A tryptophan set in a helix, among glutamates and lysines, marks this site on the EthD domain-containing protein from a Spirochaetota bacterium. The binder is an antibody Fv.

Target sequence: MMKVYTLHKLKKGSTMEDYKKWSPEDQRVNHEHPLVKSFEVYEVIGADKNTLPEIPLGKDAPFDVIEITEVESWEDFVKLCKDDKLEEIEKTWTEKFLDEDSLVVIAVRKI

Starting design: VH: QVQLVESGAEVKKPGSSVKVSCKASGGSSKSYDYSWVRQAPGRGLEWMGRFKPLYGITNYAQNFPGRVTITADKSTSTVYMELRSLTSDDTAVYYCARMILGRGMNVWGQGTMVTVSS VL: AIRMTQSPSTLSASVGDRVTITCRASQTVGTKLAWYQQKPGKAPKLLIYDASTLQSGVPSRFSGSGSGTEFTLTISSLQPDDFATYYCQQYYASTPWTFGQGTRLEIK

The two are predicted to dock like this:
Amino acid sequence: MMKVYTLHKLKKGSTMEDYKKWSPEDQRVNHEHPLVKSFEVYEVIGADKNTLPEIPLGKDAPFDVIEITEVESWEDFVKLCKDDKLEEIEKTWTEKFLDEDSLVVIAVRKI
Amino acid sequence: QVQLVESGAEVKKPGSSVKVSCKASGGSSKSYDYSWVRQAPGRGLEWMGRFKPLYGITNYAQNFPGRVTITADKSTSTVYMELRSLTSDDTAVYYCARMILGRGMNVWGQGTMVTVSS
Amino acid sequence: AIRMTQSPSTLSASVGDRVTITCRASQTVGTKLAWYQQKPGKAPKLLIYDASTLQSGVPSRFSGSGSGTEFTLTISSLQPDDFATYYCQQYYASTPWTFGQGTRLEIK
């Protein structure tokens, strides 16, 4: 079991408001796929090296969105990348919302 | 206007390898797939494989087991196809093509003639 | 792999004729099917994608239909420029992509 973190900024000219209107469809298509064990999407609200609970978060975050996809293996994640319905959703994501140069993909395993 | 420009014609001996390049003018985007398609003289079109820049995904046709490698250089917007262990049956024009995800191949390179002879 | 079978293999027709080319898939490809035109010495040209959607710049006399395993390309009134070889191609994401064997459209 692993989680794949997909981190990115929004494309210039798009807004978090527009992303939030689209994101429920993206989440629905992901949740319907049997290889997806969980799929969660988060808005980045800030970043700071020294954040404390009573101090405001820094505004200069390197990402706007974090997607977390839980799968059994990296091979299963690759199969998702080839799925017809997911590729249709990816088309909208890459055309409208993804800043391509910001994209980072990290695979993790719980310690 | 997007163009795909392929490397020049090649003459190869049996048993050698060929690597054809395909440079996309106007840059590359993660919303496109790239394919390699070949055509032997007087024959039909044969899909060889694709490269999907999003996550670096490749697919290969089953009739080239272990002989084809598709790679890309993001900094130069160039996709490569290497075909190994050449025989005379590999004499063909090799095309690169680009498609928007969910659509057909709407941009094609000019084709690269590869001739395999002793 | 999904086999794509075109019929007929060769078609003779006259300018002004209505022609139909069929393409069968060995298993469903949904609507992920494209049609290409190729003239000798040239790269293929996309005509139709998603089974029935006309590519920009393609004359309206070309049309496509079908879904699943059976598809057709129709030219409503054949023009001199239309004598060429035609290929169908499936691009279903979960399988290797394949072309039909081609249909050569010749002047009668």

All structures here are models, and every verdict on binding is a prediction from the modeled interface rather than a measurement. Numbering runs sequentially along each chain, not by an antibody scheme. Antibody residues are labelled heavy-chain or light-chain, and all others belong to the target. Each trial is compared with the working design, the best so far.

What happens with aspartate in place of heavy-chain Ser29, leucine in place of heavy-chain Asn59 and tyrosine in place of light-chain Ser94? The first serine hydrogen-bonds to Glu100, the asparagine rests against Lys82, and the second serine grazes Lys82 and Asp84.

Result: The set is predicted to weaken binding greatly, and the antibody cannot be placed reliably. Putting an acid beside Glu100 is one plausible cause.

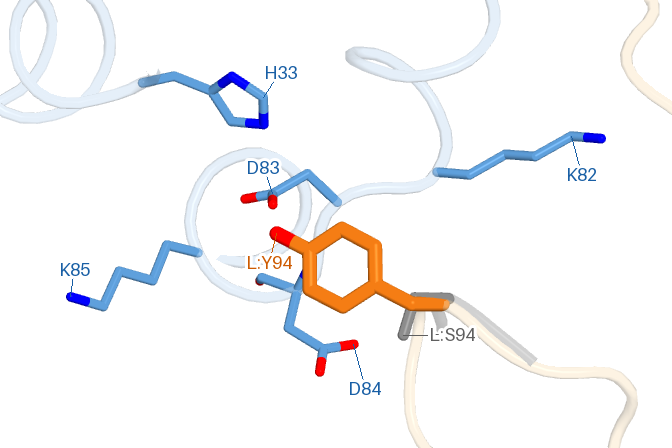
Tyrosine in place of light-chain Ser94, overlaid on the earlier pose near Lys82 and Asp84, with the old side chain gray, the new one orange and target residues blue. Here and below, any dashes link polar atoms that lie close in one sampled model; a bond that most other predictions lack is treated as absent in the text.

How does the heavy chain fare with lysine in place of Thr58, tyrosine in place of Leu101 and leucine in place of Arg103? The threonine brushes Lys82, the leucine skims Glu87 and Lys91, and the arginine sits near the like-charged Lys91.

Result: Binding is predicted to diminish sharply. No dependable pose emerges, and the old contacts are too slight to explain why.

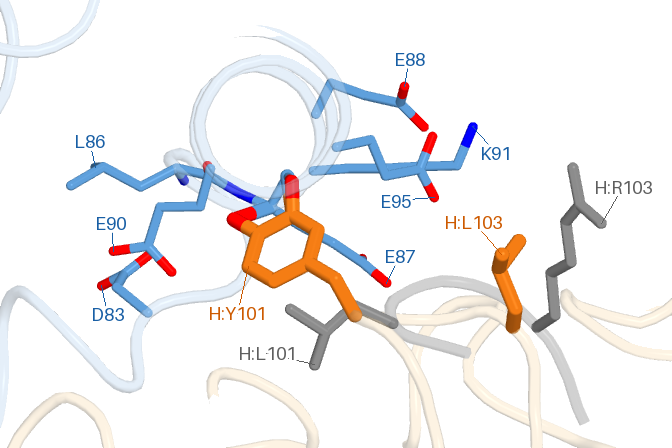
Tyrosine in place of heavy-chain Leu101 and leucine in place of heavy-chain Arg103, near Glu87 and Lys91.

What about arginine in place of heavy-chain Lys30, aspartate in place of heavy-chain Asn59 and asparagine in place of light-chain Tyr92? The lysine lies against Glu100 and Leu103, with a backbone hydrogen bond to Glu100. The old asparagine meets Lys82, and the tyrosine leans on Asp84.

Result: Predicted binding is about unchanged, so the starting design stays. Arginine keeps the lysine's contacts and aspartate forms a salt bridge with Lys82, but the new asparagine hardly reaches Asp84. Gains and losses may cancel.

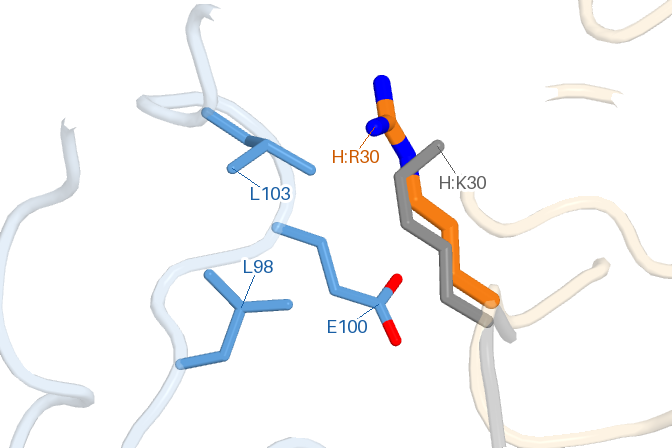
Arginine in place of heavy-chain Lys30, beside Leu98, Glu100 and Leu103.

What comes of asparagine in place of heavy-chain Ser28 and glycine in place of heavy-chain Ser29? The first serine only grazes Glu100, while the second hydrogen-bonds to it.

Result: This pair is predicted to impair binding, and its placement is uncertain. Glycine has no hydroxyl to offer Glu100 and may also loosen the loop.

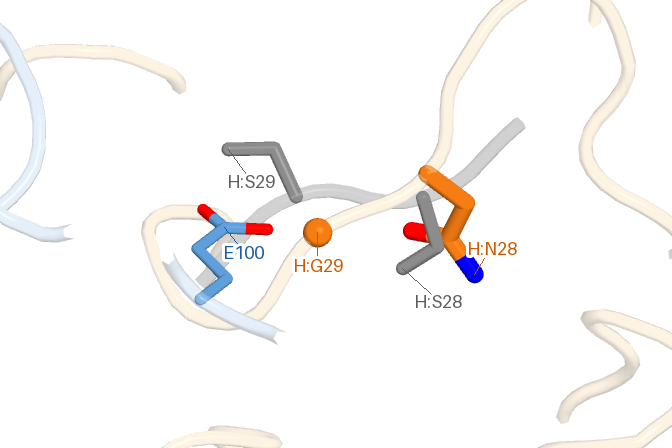
Asparagine in place of heavy-chain Ser28 and glycine in place of heavy-chain Ser29, near Glu100.

How about tyrosine in place of Lys30, lysine in place of Arg50 and alanine in place of Tyr55, all in the heavy chain? The old lysine touches Glu100 and Leu103, the arginine forms a salt bridge with Glu87, and the old tyrosine covers Phe77, Cys81 and Val105.

Result: The mutations are predicted to weaken binding severely, leaving no trustworthy pose. Alanine probably leaves that hydrophobic patch unfilled, though the other two may contribute.

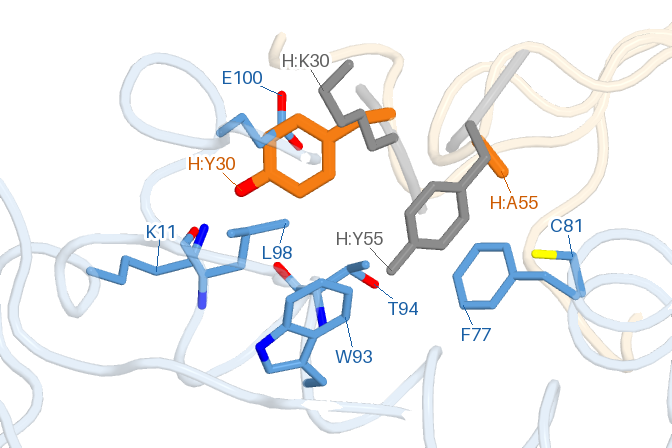
Tyrosine in place of heavy-chain Lys30 and alanine in place of heavy-chain Tyr55, overlaid on the earlier pose near Phe77, Cys81 and Glu100.

What follows from leucine in place of heavy-chain Ser31 and aspartate in place of light-chain Ala93? The serine skims Thr94, Glu95 and Glu100, and the alanine nestles against Asp84 and Glu87.

Result: Binding is predicted to diminish greatly, with no reliable model of the complex. The new carboxylate would face two acids, so repulsion is a likely factor.

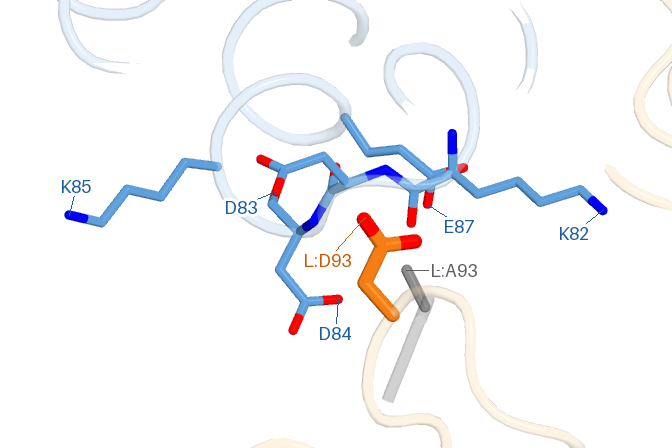
Aspartate in place of light-chain Ala93, overlaid on the earlier pose near Asp84 and Glu87.

What happens with leucine in place of heavy-chain Lys30, tyrosine in place of heavy-chain Arg50 and arginine in place of light-chain Ala93? The lysine contacts Glu100 and Leu103, the old arginine pairs with Glu87, and the alanine touches Asp84 and Glu87.

Result: Together they are predicted to impair binding heavily, and the pose is unresolved. Tyrosine cannot keep the salt bridge, and the new arginine may be too bulky despite its complementary charge.

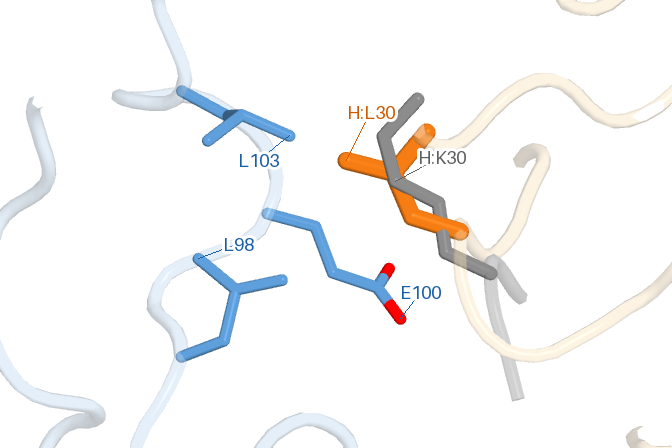
Leucine in place of heavy-chain Lys30, near Leu98, Glu100 and Leu103.

What about lysine in place of heavy-chain Ser31, phenylalanine in place of heavy-chain Asn59 and glycine in place of light-chain Ala93? The serine makes glancing contact with Thr94, Glu95 and Glu100, the asparagine meets Lys82, and the alanine lies against Asp84 and Glu87.

Result: This set is predicted to strengthen binding and becomes the working design. Phenylalanine spans Val78 and Lys82, glycine's backbone hydrogen-bonds to Asp84, and lysine only brushes Thr94 and Glu100. Heavy-chain Leu54 also reaches Leu103, while some other contacts lapse. Broader nonpolar packing and a closer backbone approach could both help.

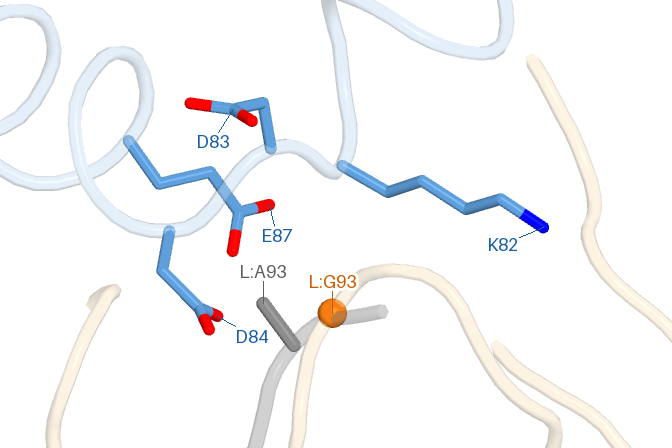
Glycine in place of light-chain Ala93, beside Asp84 and Glu87.

How does the heavy chain respond to valine in place of Ile57 and isoleucine in place of Leu101? In the working design, the isoleucine touches Trp74, Val78 and Cys81, and the leucine rests on Glu87 and Glu90.

Result: The pair is predicted to improve binding, and both are carried forward. Valine keeps Val78 and Cys81 but loses Trp74, the new isoleucine retains both glutamates, and heavy-chain Asp33 now sits near the like-charged Glu90. These contacts do not explain the gain.

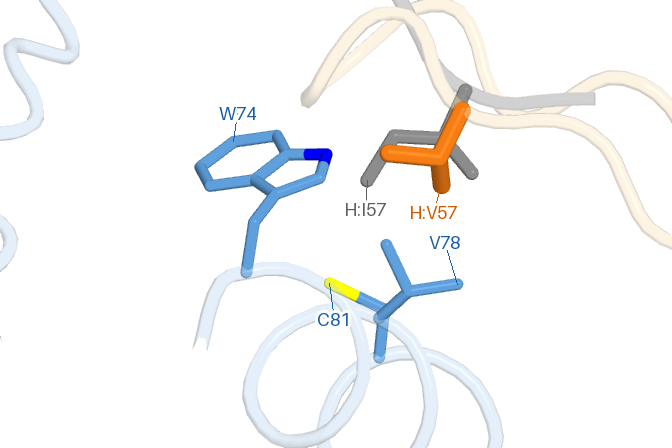
Valine in place of heavy-chain Ile57, beside Trp74, Val78 and Cys81.

What comes of leucine in place of heavy-chain Lys52, phenylalanine in place of heavy-chain Ile101 and leucine in place of light-chain Gly93? The lysine touches Cys81 and forms salt bridges with Glu87 and Glu90. The isoleucine lies against those same glutamates, and the glycine's backbone bonds to Asp84.

Result: Binding is predicted to weaken drastically, and no convincing pose remains. Stripping the glutamates of a positive partner while adding bulk nearby is a likely reason.

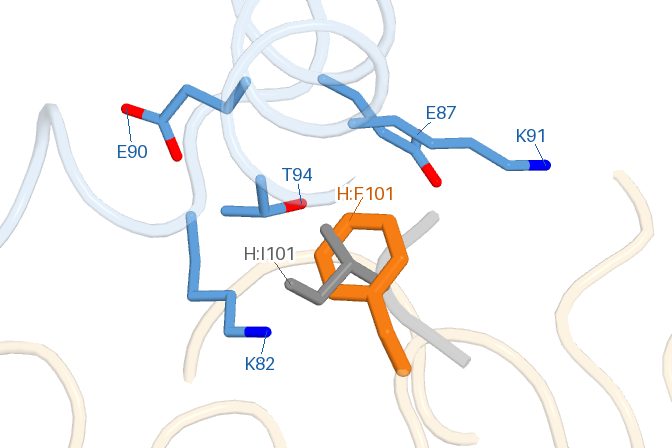
Phenylalanine in place of heavy-chain Ile101, near Glu87, Glu90 and Lys91.

How about tryptophan in place of Tyr55, aspartate in place of Ile101 and lysine in place of Arg103, all heavy-chain mutations? The tyrosine covers Phe77, Cys81 and Val105, the isoleucine meets Glu87 and Glu90, and the arginine is near Lys91.

Result: They are predicted to diminish binding. Tryptophan gives up Phe77 but gains Trp93 and a hydrogen bond to Glu90. Aspartate only grazes Lys91 and Glu95, and the new lysine finds no lasting partner. Losing the packing against Phe77 and the isoleucine's contacts may outweigh the new bond.

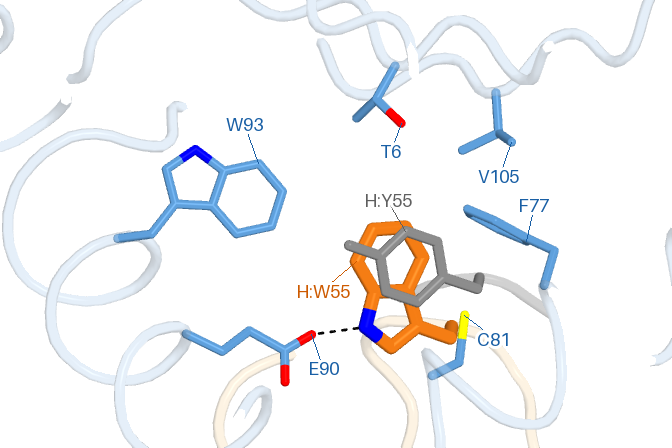
Tryptophan in place of heavy-chain Tyr55, among Phe77, Cys81, Glu90, Trp93 and Val105.

What follows from tyrosine in place of heavy-chain Lys52, threonine in place of heavy-chain Leu54 and asparagine in place of light-chain Tyr91? The lysine pairs with Glu87 and Glu90, the leucine fits against Glu90, Trp93, Thr94 and Leu103, and the old tyrosine brushes Asp84.

Result: The trio is predicted to impair binding severely, and the antibody's position becomes uncertain. It probably sacrifices both charge pairing and hydrophobic cover over Trp93.

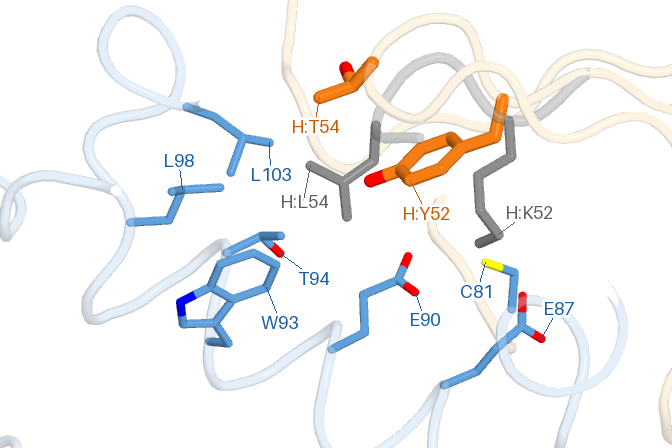
Tyrosine in place of heavy-chain Lys52 and threonine in place of heavy-chain Leu54, overlaid on the earlier pose near Glu87, Glu90 and Trp93.

What happens in the heavy chain with tyrosine in place of Ser28, serine in place of Lys31 and glutamine in place of Arg103? The old serine skims Glu100, the lysine now rests on Thr94, and the arginine faces Lys91.

Result: These mutations are predicted to boost binding, and all three join the working design. The restored serine hydrogen-bonds to Glu100, glutamine settles against Lys91, and tyrosine makes no consistent contact. The added bond and the relief of charge repulsion may share the credit.

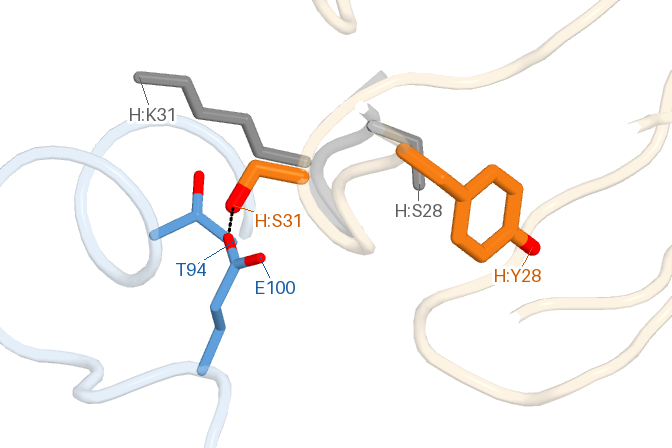
Serine in place of heavy-chain Lys31 and tyrosine in place of heavy-chain Ser28, with Thr94 and Glu100.

What about asparagine in place of heavy-chain Phe59, serine in place of light-chain Tyr92 and serine in place of light-chain Gly93? The phenylalanine now covers Val78, Cys81 and Lys82. The tyrosine leans on Asp84, and the glycine's backbone bonds to it.

Result: Binding is predicted to diminish steeply. Light-chain Ser93 keeps the backbone bond and adds another to Asp84, but the other two new residues scarcely reach the target, and heavy-chain Ser31 lets go of Glu100. The new polar contacts apparently cannot replace two aromatic rings.

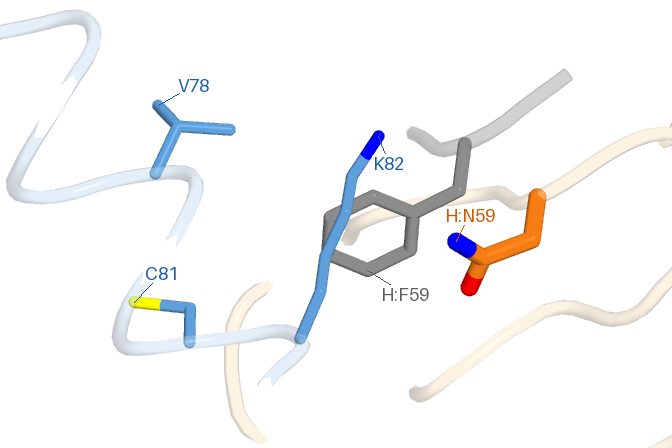
Asparagine in place of heavy-chain Phe59, near Val78, Cys81 and Lys82.

How does the design fare with phenylalanine in place of heavy-chain Tyr55 and valine in place of light-chain Gly93? The tyrosine lies on Phe77, Cys81 and Val105, and the glycine hydrogen-bonds to Asp84.

Result: The pair is predicted to weaken binding greatly. Phenylalanine trades Phe77 for Trp93, valine touches Asp84 without the backbone bond, and heavy-chain Ser31 loses its bond to Glu100. Either mutation might shift how the antibody sits.

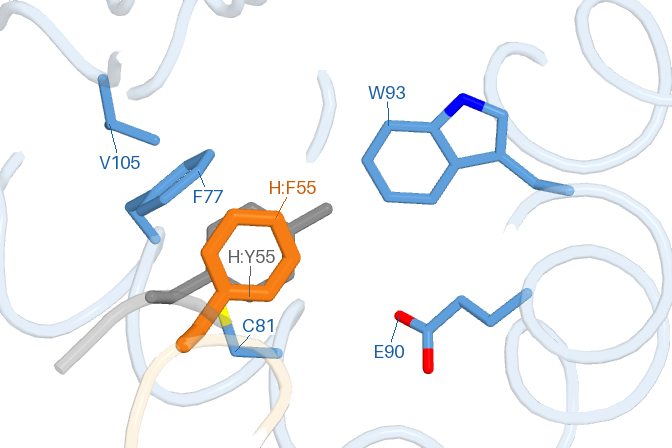
Phenylalanine in place of heavy-chain Tyr55, among Phe77, Cys81, Trp93 and Val105.

What comes of aspartate in place of heavy-chain Lys52, tryptophan in place of heavy-chain Phe59 and proline in place of light-chain Gly93? The lysine bridges Glu87 and Glu90, the phenylalanine covers Val78, Cys81 and Lys82, and the glycine bonds to Asp84.

Result: This set is predicted to impair binding drastically and yields no credible pose. Aspartate probably turns attraction to the glutamates into repulsion, and proline has no backbone NH to donate.

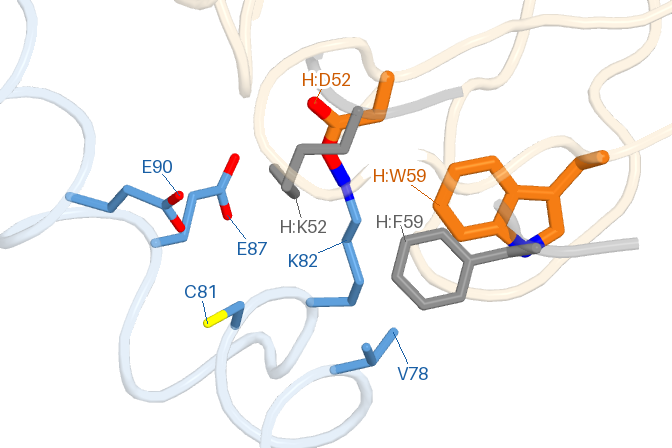
Aspartate in place of heavy-chain Lys52 and tryptophan in place of heavy-chain Phe59, near Val78, Lys82, Glu87 and Glu90.

How about asparagine in place of heavy-chain Phe59 with valine in place of light-chain Gly93? The ring spans Val78, Cys81 and Lys82, while the glycine's backbone holds Asp84.

Result: Binding is predicted to weaken sharply, and the complex cannot be modeled reliably. The pair plausibly undermines two neighboring footholds at once.

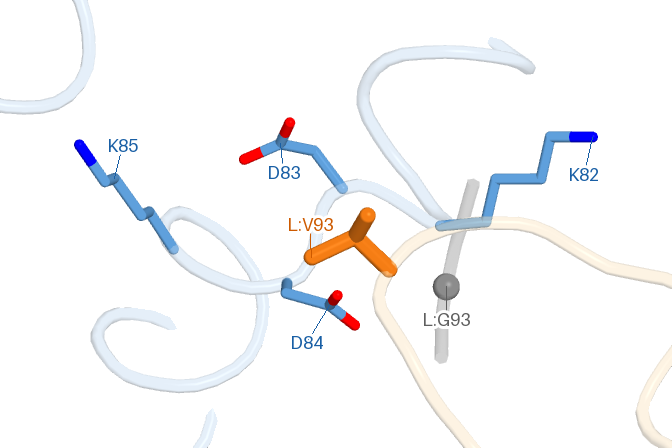
Valine in place of light-chain Gly93, overlaid on the earlier pose near Lys82 and Asp84.

What follows from phenylalanine in place of heavy-chain Tyr55 with asparagine in place of heavy-chain Phe59? The tyrosine meets Phe77, Cys81 and Val105, and the old phenylalanine meets Val78, Cys81 and Lys82.

Result: These two are predicted to diminish binding greatly. The new phenylalanine again trades Phe77 for Trp93, asparagine only grazes Lys82, and heavy-chain Ser31 loses Glu100. Every pairing among these two mutations and light-chain Val93 fares poorly, which suggests more than one is costly.

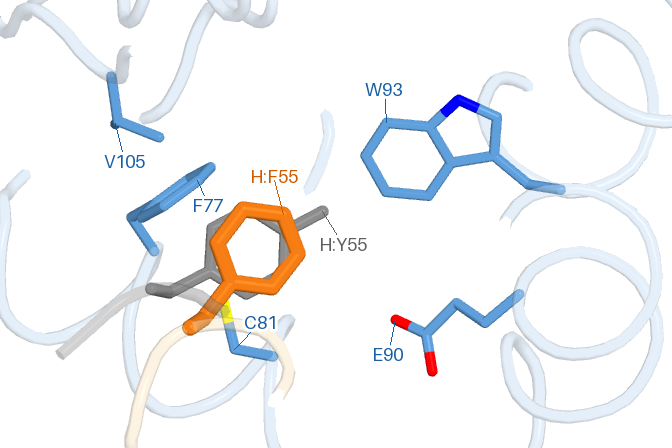
Phenylalanine in place of heavy-chain Tyr55, near Phe77, Glu90, Trp93 and Val105.

The best design overall carries heavy-chain Tyr28, Val57, Phe59, Ile101 and Gln103, plus light-chain Gly93. It is predicted to bind far more strongly than the starting design, with a confidently modeled interface.

Final design: VH: QVQLVESGAEVKKPGSSVKVSCKASGGYSKSYDYSWVRQAPGRGLEWMGRFKPLYGVTFYAQNFPGRVTITADKSTSTVYMELRSLTSDDTAVYYCARMIIGQGMNVWGQGTMVTVSS VL: AIRMTQSPSTLSASVGDRVTITCRASQTVGTKLAWYQQKPGKAPKLLIYDASTLQSGVPSRFSGSGSGTEFTLTISSLQPDDFATYYCQQYYGSTPWTFGQGTRLEIK

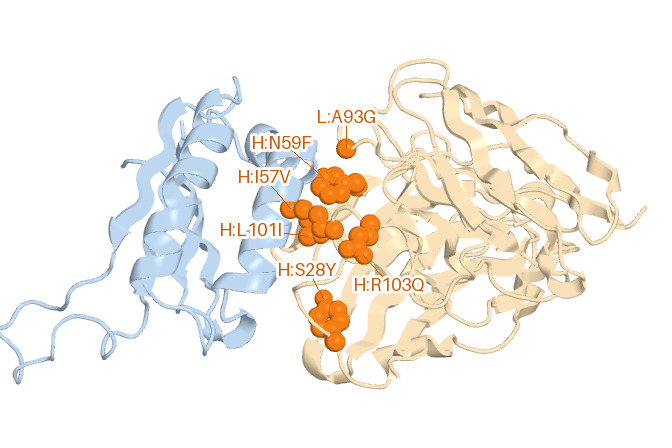
The whole final complex, with the target pale blue, the binder pale orange and side chains that differ from the start as orange spheres.

So what does this target want? Mutations always came in groups, so single positions are judged by inference. The predictions favor a hydrophobic core from the second heavy-chain binding loop: Leu54 against the target's Trp93 and Leu103, Tyr55 against its Phe77, Cys81 and Val105, and a compact Val57 and aromatic Phe59 over its Val78 and Cys81.

Around that core, they favor positive heavy-chain Arg50 and Lys52 for the Glu87 and Glu90 pair, nonpolar heavy-chain Ile101 beside them, and neutral heavy-chain Gln103 next to Lys91. Heavy-chain Ser29 and Ser31 offer small hydrogen-bonding groups to Glu100. Light-chain Gly93 brings its backbone to Asp84, supported by light-chain Tyr92, while light-chain Lys32 pairs with Glu88.

The predictions disfavor new acids facing the target's acidic residues, loss of the positive charges that meet Glu87 and Glu90, bulk at light-chain position 93, and trading the core's packing for polar contacts.